# An antibody Fv against a DMP19 domain protein

The starting design is an antibody Fv set against the DNA mimic protein DMP19 C-terminal domain-containing protein from Acidobacteriaceae. All structures and binding outcomes here are predictions from modeled interfaces, not measurements.

Target: MEKSQLDLAAEAVYKKLDEVGGDPTKLPPVLQPVAILYTVQAMIDNGGFRYIFENDFPHTPPYSVFSNAYREIGAQEAANKLDRAVALFPFDHPEMNEEKRNEFMSTLDETSELFTLGDEVCGDESVWQRMEEYVAKHSDVFLQLNN

Starting design: VH: EVQLVQSGAEVKKPGASVKVSCKASGYTRNVGYTYWVRQAPGQGLEWIGEIHLKAGRINFNEKFKSRATLTVDTSTSTAYLELSSLRSEDTAVYYCARGGNFEYWGQGTLVTVSS VL: DIQMTQSPSSLSASVGDRVTITCKASQNILKVLAWFQQKPGKAPKGLIRSGSILESGVPSRFSGSGSGTDFTLTISSLQPEDFATYYCQQDFSAPTTFGQGTKVEIK

Co-folded model of the target and the binder:
């Protein structure tokens, strides 16, 4: 299959991401949703919210950075579900404490609300569709990167 | 506890097709992919492909793309791998797996291809 | 596709030895790496998920470390039941991929 416009945009954005040391918050704001969600949604598609919360990202941002990126592309329901999942942690700033976060994750079973929220975002093709629409809306910026 | 039960061993001639089933029992969630992996005698694990339970997205190892078909029957919780134009080098144990961390594996299905 | 390369392909060791197996990803996969143990005639069994988290029932002599591209499985004191083949696997980006395996044999 030939690469989509979204795939090409993501490639160009990741080159820019390397130039700023892997910190998507250092990119121009218009590029940030693609830099964040192309990876985050792919991980959720593979393993749900478990893959998000059992990892520690470079420059580990607050999880609101992810949900704000979802809102920026118009994926409000995905953003809300991520925010609700983060609120289930029984302590503040789960992004700042990998050990406590992983300890909590290990107590969960397949029926836990955190996982059922994640299931609703896992495989949500409308998120990919909205990323494509976002890239098209800002085509002047993204085409310049590909050149 | 999720258990994956695969169909029984098969003996096939070159040029034939085989269809391996993988039925999940116990509580399962519509999360991530069902994976298909094979292992030839004395060899490592070779990924064949995967099908996303919810989205229906399919990814193949390029080696198998022209000969493999993946399907899911959600009403019976059963995934299927069909491999056509079989050759002797397709002799292997075929595994299905599920879970975000490959927590659940089928018992394996031996497919023997001999003239 | 992300390629996973294990080292060594095989090793011989004695009971009580410390064994170290490495796995290198062709690109950054964060910590979305699992380790599996496989004994002859059996399906693979998960040992470690997310780079370092032991699966339920796995002995504490197994440990995993690493992030990004370089990962290590360590068996601190090899036991007779640990002679098996070990695989790393990434699920960061579809399609999922496996290392070629490391066979741990009795010396």
């Amino acid at each position: 299959m030939e690469k989509s416009q979204l795939d090409l945009a993501a490639e160009a954005v990741y080159k820019k991401l390397d130039e700023v040391g892997g910190d998507p918050t250092k990119l121009p704001p218009v590029l940030q949703p693609v830099a964040i969600l192309y990876t985050v949604q792919a991980m959720i598609d593979n393993g749900g919210f478990r893959y998000i919360f059992e990892n520690d990202f470079p420059h580990t941002p607050p999880y609101s950075v992810f949900s704000n990126a979802y809102r920026e592309i118009g994926a409000q329901e995905a953003a809300n579900k991520l925010d609700r999942a983060v609120a289930l942690f029984p302590f503040d700033h789960p992004e700042m404490n990998e050990e406590k976060r992983n300890e909590f994750m290990s107590t969960l079973d397949e029926t836990s609300e955190l996982f059922t929220l994640g299931d609703e975002v896992c495989g949500d093709e409308s998120v990919w569709q909205r990323m494509e629409e976002y890239v098209a809306k800002h085509s002047d910026v993204f085409l310049q990167l590909n050149n | 506890e999720v258990q994956l039960v695969q169909s029984g061993a098969e003996v096939k001639k070159p040029g034939a097709s085989v269809k391996v089933s993988c039925k999940a029992s116990g509580y399962t969630r519509n999360v991530g992919y069902t994976y298909w992996v094979r292992q030839a005698p004395g060899q490592g694990l070779e990924w064949i492909g995967e099908i996303h339970l919810k989205a229906g997205r399919i990814n193949f190892n390029e080696k198998f793309k022209s000969r493999a078909t993946l399907t899911v029957d959600t009403s019976t919780s059963t995934a299927y791998l069909e491999l056509s134009s079989l050759r002797s080098e397709d002799t292997a144990v075929y595994y299905c797996a599920r879970g975000g961390n490959f927590e659940y594996w089928g018992q394996g299905t031996l497919v023997t291809v001999s003239s | 596709d992300i390629q996973m390369t294990q080292s060594p392909s095989s090793l011989s060791a004695s009971v009580g030895d410390r064994v170290t197996i490495t796995c290198k990803a062709s690109q950054n996969i964060l910590k979305v790496l699992a380790w599996f143990q496989q004994k002859p005639g059996k399906a693979p069994k998960g040992l470690i998920r997310s780079g370092s988290i032991l699966e339920s029932g796995v002995p504490s002599r197994f440990s995993g470390s690493g992030s990004g591209t370089d990962f290590t499985l360590t068996i601190s004191s090899l036991q007779p039941e640990d002679f098996a083949t070990y695989y790393c696997q990434q699920d960061f980006s579809a399609p999922t991929t496996f290392g070629q395996g490391t066979k741990v044999e009795i010396k």

Numbering runs sequentially along each chain. The Fv sits on a largely acidic surface: heavy-chain R29 pairs with target D119, and R57 with target D45 and E125, while light-chain K31 and R49 pair with target E98 and E54. CDR-H3 and CDR-L3 meet at target Y51, and light-chain L30 lies against target M43, F57 and P58. Each candidate is built on the best design so far, the reference.

## Candidate 1

With heavy-chain G100P and light-chain V32I, the variant is predicted to bind about as well as the reference, which stays. Proline, lacking an amide hydrogen, trades a backbone hydrogen bond to target Y51 for packing against G47, R50 and Y51. Isoleucine shifts from target Y51 to M43. Gains and losses may simply cancel.

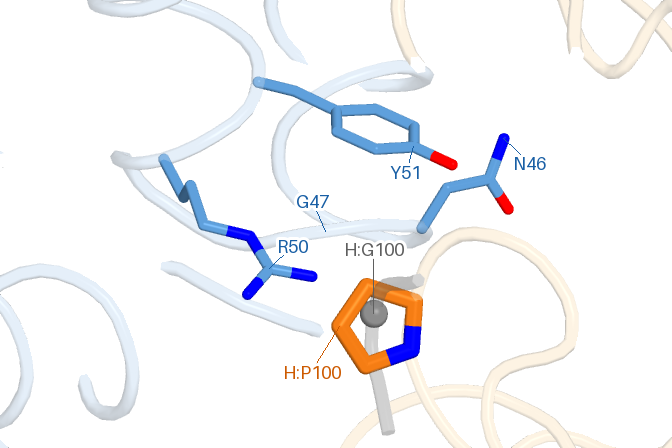
Heavy-chain G100P near target G47, R50 and Y51, with the old side chain gray, the new one orange and target residues blue. Throughout, dashed lines are the polar contacts of just the one model drawn; the text counts only contacts that most of the models share.

## Candidate 2

The variant with heavy-chain R57K and Y104M and light-chain L30K and R49I, set against the reference, is predicted to be a far weaker binder. It finds no reliable placement. The substitutions disturb salt bridges to target D45, E125 and E54, remove the hydroxyl that bonds to E110, and put a charge on the hydrophobic M43 patch. Any could be responsible.

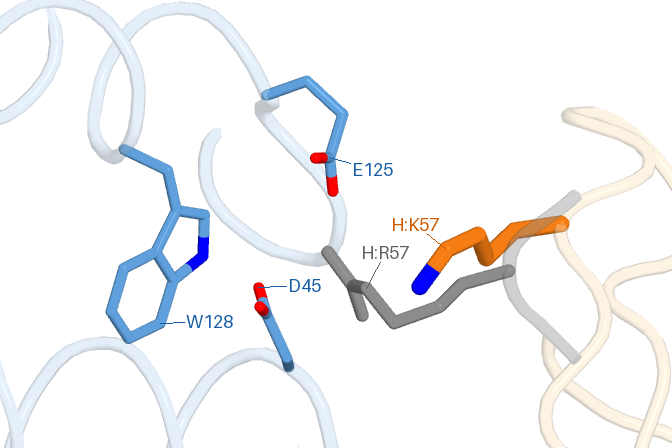
Heavy-chain R57K, overlaid on the reference pose, with target D45, E125 and W128.

## Candidate 3

With heavy-chain H52L and R57N, the modeled hold on the target is far looser than the reference's. No convincing complex emerges. Leucine cannot make histidine's hydrogen bond to the target D45 backbone, and short, neutral asparagine cannot replace arginine's salt bridges to D45 and E125.

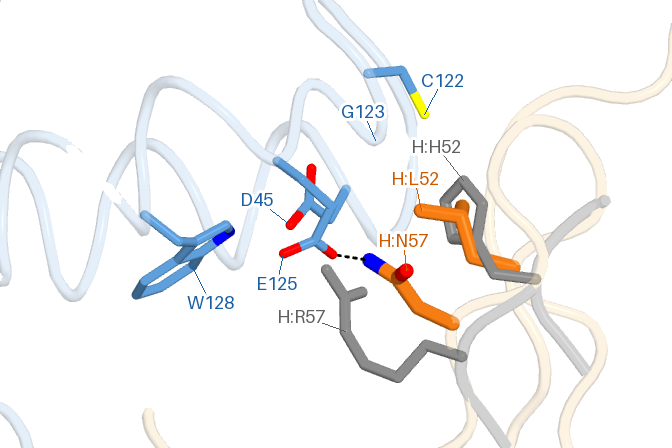
Heavy-chain H52L and R57N with target D45, C122 and E125.

## Candidate 4

Heavy-chain A55W and N101W give a worse predicted binder than the reference. W55 bonds to the target G123 backbone but gives up E125, and W101 packs and bonds at target Y51. Their neighbors H52, K54 and G100 each lose a contact, suggesting that the bulky rings displace the surrounding loops.

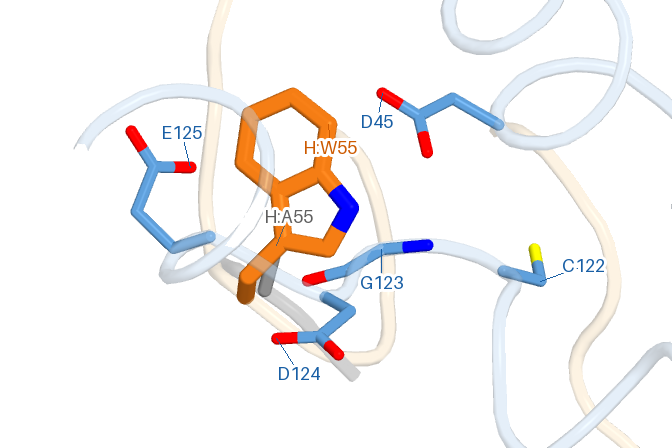
Heavy-chain A55W with target G123 and E125.

## Candidate 5

The variant with heavy-chain V31S and light-chain K31N is expected to be a far weaker binder than the reference. Its position on the target is uncertain. Serine offers less surface than valine to target D119, and asparagine cannot keep lysine's salt bridge to target E98, a plausible cost on so acidic a face.

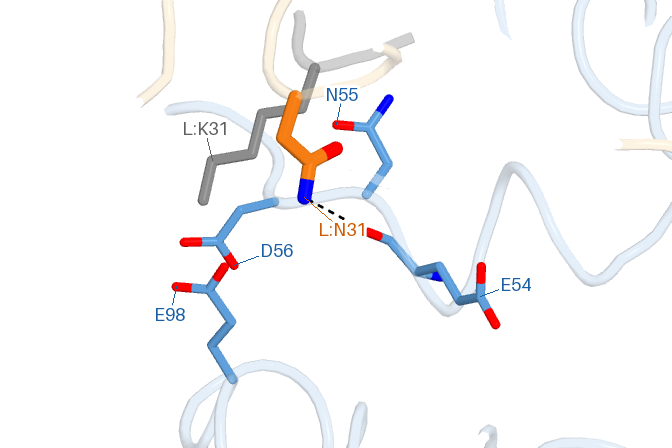
Light-chain K31N with target N55 and E98.

## Candidate 6

With heavy-chain H52M and A55S, the predicted hold is firmer, and this becomes the reference. Flexible methionine lies along target D45 and G123, giving up histidine's hydrogen bond, while serine keeps the contact with E125. Heavy-chain R29 and Y33 gain packing on target D119 and D45, although R57 loses its D45 salt bridge. Closer packing may outweigh the lost polar contacts.

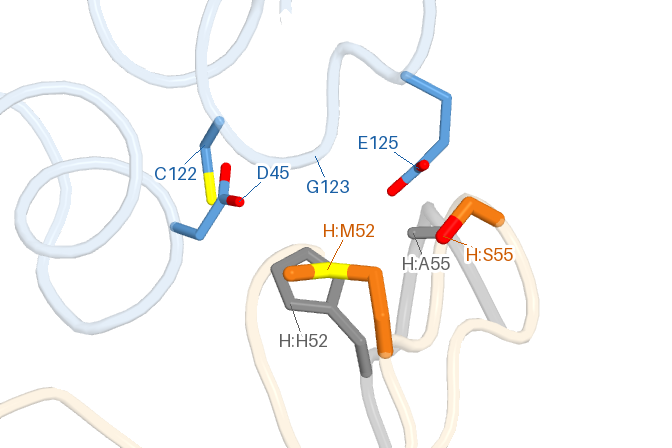
Heavy-chain H52M and A55S with target D45, G123 and E125.

## Candidate 7

Heavy-chain V31F and G100R with light-chain R49D and I53V make a far worse predicted binder than the reference. The model cannot settle on a pose. Aspartate would repel target E54, arginine brings like charge near target R50, phenylalanine may crowd D119, and valine offers E54 less surface. These effects cannot be separated.

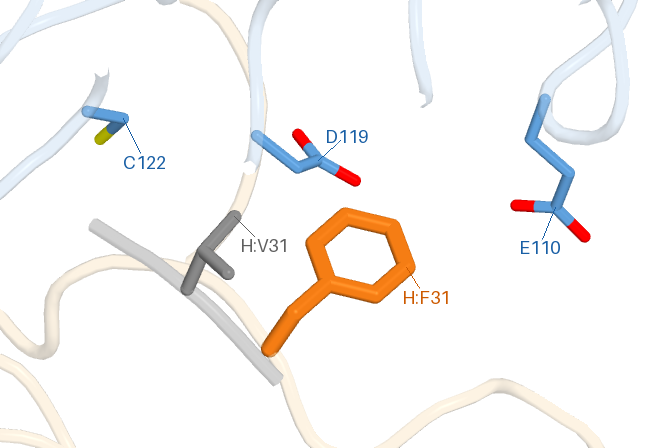
Heavy-chain V31F, overlaid on the reference pose, with target E110, D119 and C122.

## Candidate 8

Set against the reference, the variant with heavy-chain G100S and N101L and light-chain R49L and I53V is a far weaker binder in the model. Again no pose is dependable. L101 cannot make asparagine's side-chain hydrogen bond to target Y51, and L49 cannot pair with target E54. Although R49 sits near the like-charged target R50, every candidate replacing it so far has fared badly, suggesting that its salt bridge matters more.

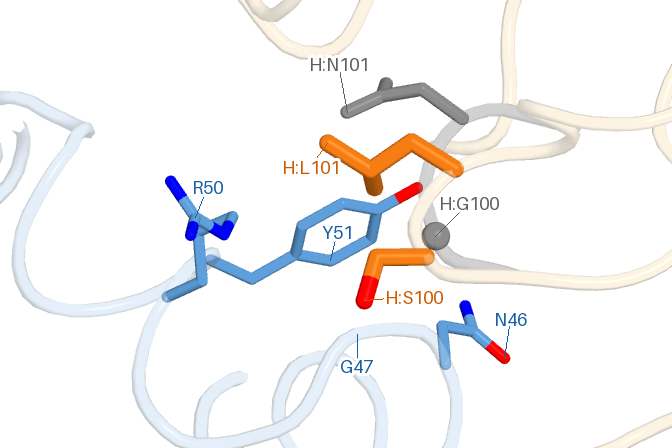
Heavy-chain G100S and N101L, overlaid on the reference pose, with target N46, R50 and Y51.

## Candidate 9

With heavy-chain N101G and light-chain L30I, the computed hold is firmer than the reference's, and both are carried forward. Glycine keeps only the backbone bond to target Y51, so the asparagine side chain appears dispensable. Isoleucine touches the same target residues as leucine. The gain may arise nearby, where heavy-chain Y35 now bonds to target N46 and light-chain S50 to E54.

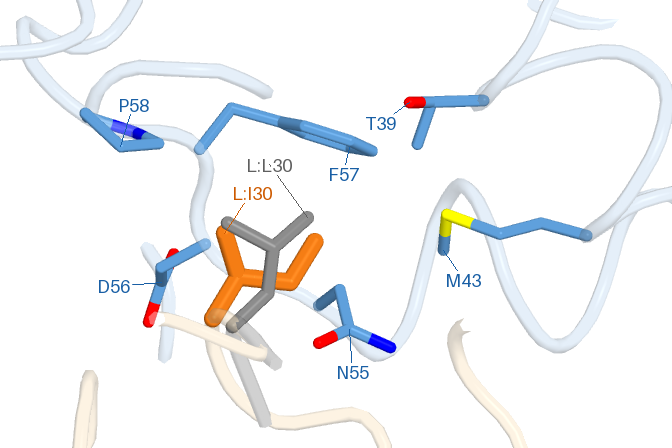
Light-chain L30I with target M43, N55, F57 and P58.

## Candidate 10

Heavy-chain R29Q and K54L yield a far worse predicted binder than the reference. No trustworthy pose remains. Glutamine cannot form the salt bridge to target D119, and leucine has no amine to donate to the backbone of target D119 and C122. Two positive charges leave the same acidic edge together.

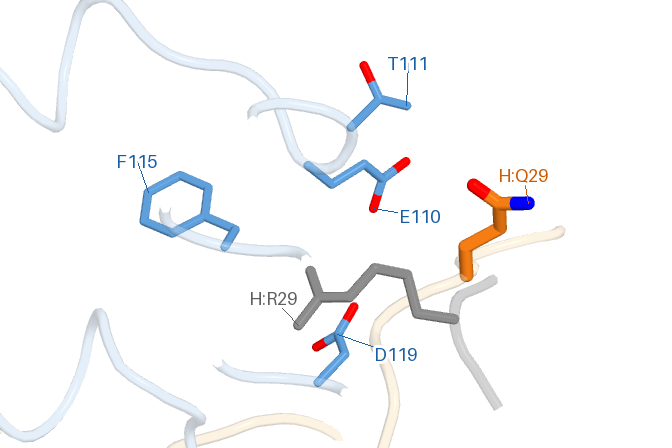
Heavy-chain R29Q with target E110 and D119.

## Candidate 11

The variant with heavy-chain Y33F, T34S, M52H and S55A is predicted to be roughly equivalent to the reference, which stays. Phenylalanine packs on target D45 and N46 as tyrosine does, and position 34 remains off the interface. Histidine regains its bond to the D45 backbone, and alanine touches G123 and E125. Since these two reverse candidate 6, its advantage seems to depend on context.

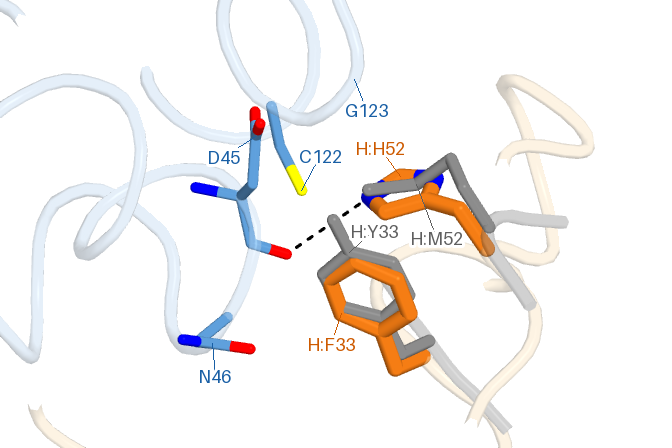
Heavy-chain M52H and Y33F with target D45, N46 and C122.

## Candidate 12

With heavy-chain R29L, M52S and G100I and light-chain I53L, the predicted hold is looser than the reference's. L29 loses target D119, and S52 no longer reaches D45 or G123. I100 adds packing on target G47, R50 and Y51, but neighboring G101 loses its Y51 bond. L53 keeps target E54. The new packing apparently fails to cover the losses.

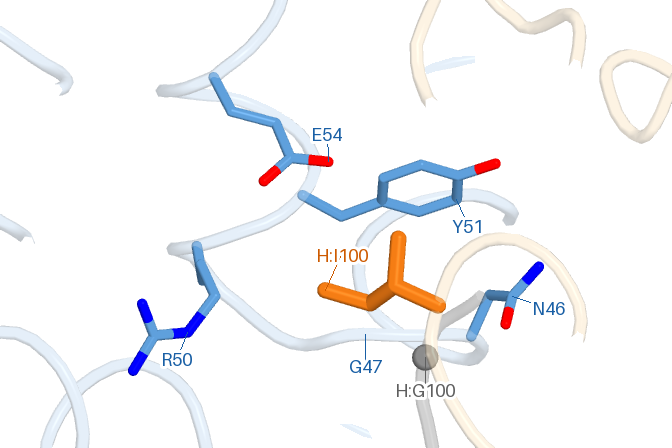
Heavy-chain G100I with target G47, R50 and Y51.

## Candidate 13

Heavy-chain Y33K and L53I with light-chain A94I and T96V make a better predicted binder, and the new reference. Only K33 steadily touches the target, packing on D45 and bonding to N46, where a positive hydrogen-bond donor suits the chemistry. Heavy-chain G100 gains a backbone bond to target N46, and E103 a salt bridge to R50. The other three substitutions could contribute indirectly.

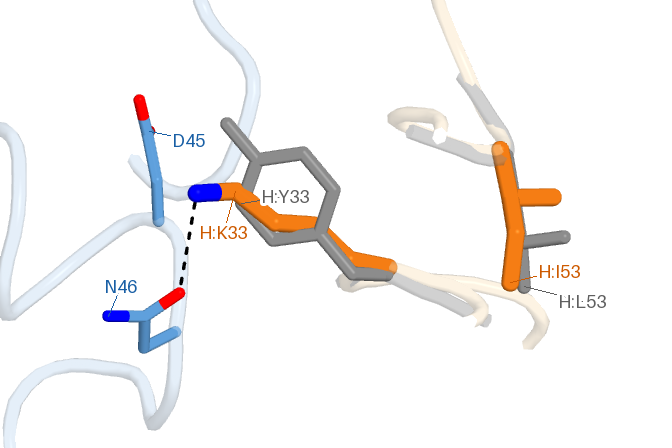
Heavy-chain Y33K and L53I with target D45 and N46.

## Candidate 14

Set against the reference, the variant with heavy-chain G32Y and light-chain F92Q is predicted to bind far more weakly. Tyrosine gains packing on target C122, but glutamine only grazes T39, where phenylalanine sat firmly. Light-chain K31, I53 and D91 also lose packing, as though that side of the interface has loosened.

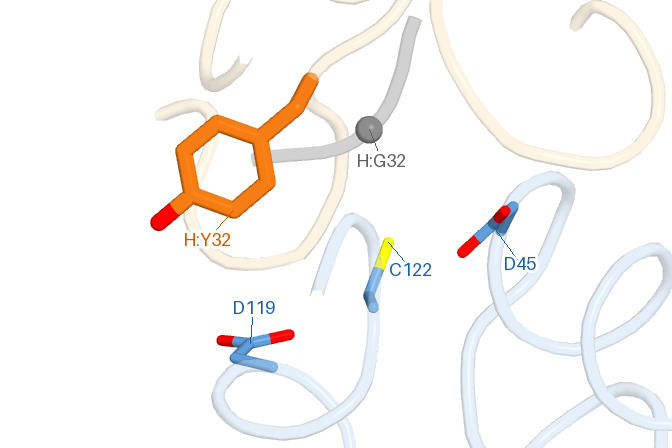
Heavy-chain G32Y with target D45, D119 and C122.

## Candidate 15

With heavy-chain K33Y and light-chain I30L, the modeled hold is about as firm as the reference's, which stays. Tyrosine replaces the bond to target N46 with packing, and leucine keeps F57 and P58 but loses M43 and N55. Both restore starting residues, so neither K33 nor I30 looks essential to the earlier gains.

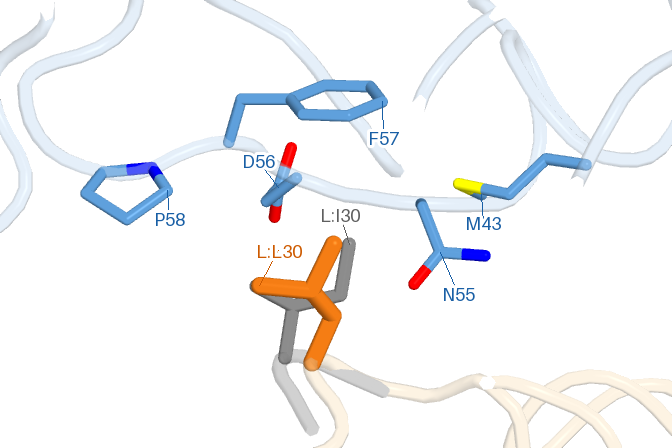
Light-chain I30L with target M43, N55, F57 and P58.

## The final design

Candidate 13 is the best overall, with a confidently modeled interface and far better predicted binding than the start. It carries heavy-chain Y33K, H52M, L53I, A55S and N101G, and light-chain L30I, A94I and T96V.

Final design: VH: EVQLVQSGAEVKKPGASVKVSCKASGYTRNVGKTYWVRQAPGQGLEWIGEIMIKSGRINFNEKFKSRATLTVDTSTSTAYLELSSLRSEDTAVYYCARGGGFEYWGQGTLVTVSS VL: DIQMTQSPSSLSASVGDRVTITCKASQNIIKVLAWFQQKPGKAPKGLIRSGSILESGVPSRFSGSGSGTDFTLTISSLQPEDFATYYCQQDFSIPVTFGQGTKVEIK

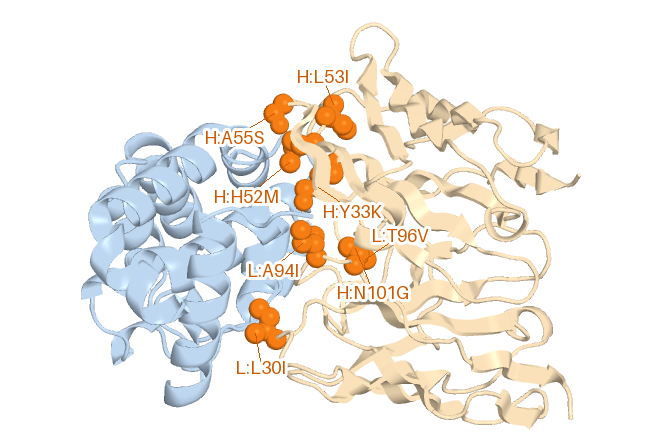
The final complex, target pale blue and binder pale orange, with side chains that differ from the start as orange spheres.

## What this target wants

Every candidate changes several residues, so these preferences are inferences. The predictions favor positive side chains around the acidic rim: heavy-chain R29 at target E110 and D119, K54 at the C122 backbone and R57 at E125, with light-chain K31 at E98 and R49 at E54.

At the center, they favor glycines at heavy-chain 100 and 101, whose backbones bond to target N46 and Y51, supported by heavy-chain Y35, E103 and light-chain D91. Target D45 accepts lysine or an aromatic ring at heavy-chain 33 and methionine or histidine at 52, while position 55 does best small. Light-chain 30 suits isoleucine or leucine against target F57 and P58, and 92 suits phenylalanine against T39.

The predictions argue against stripping the rim's positive charges, making those hydrophobic light-chain contacts polar, or adding large rings at heavy-chain 31, 32, 55 or 101.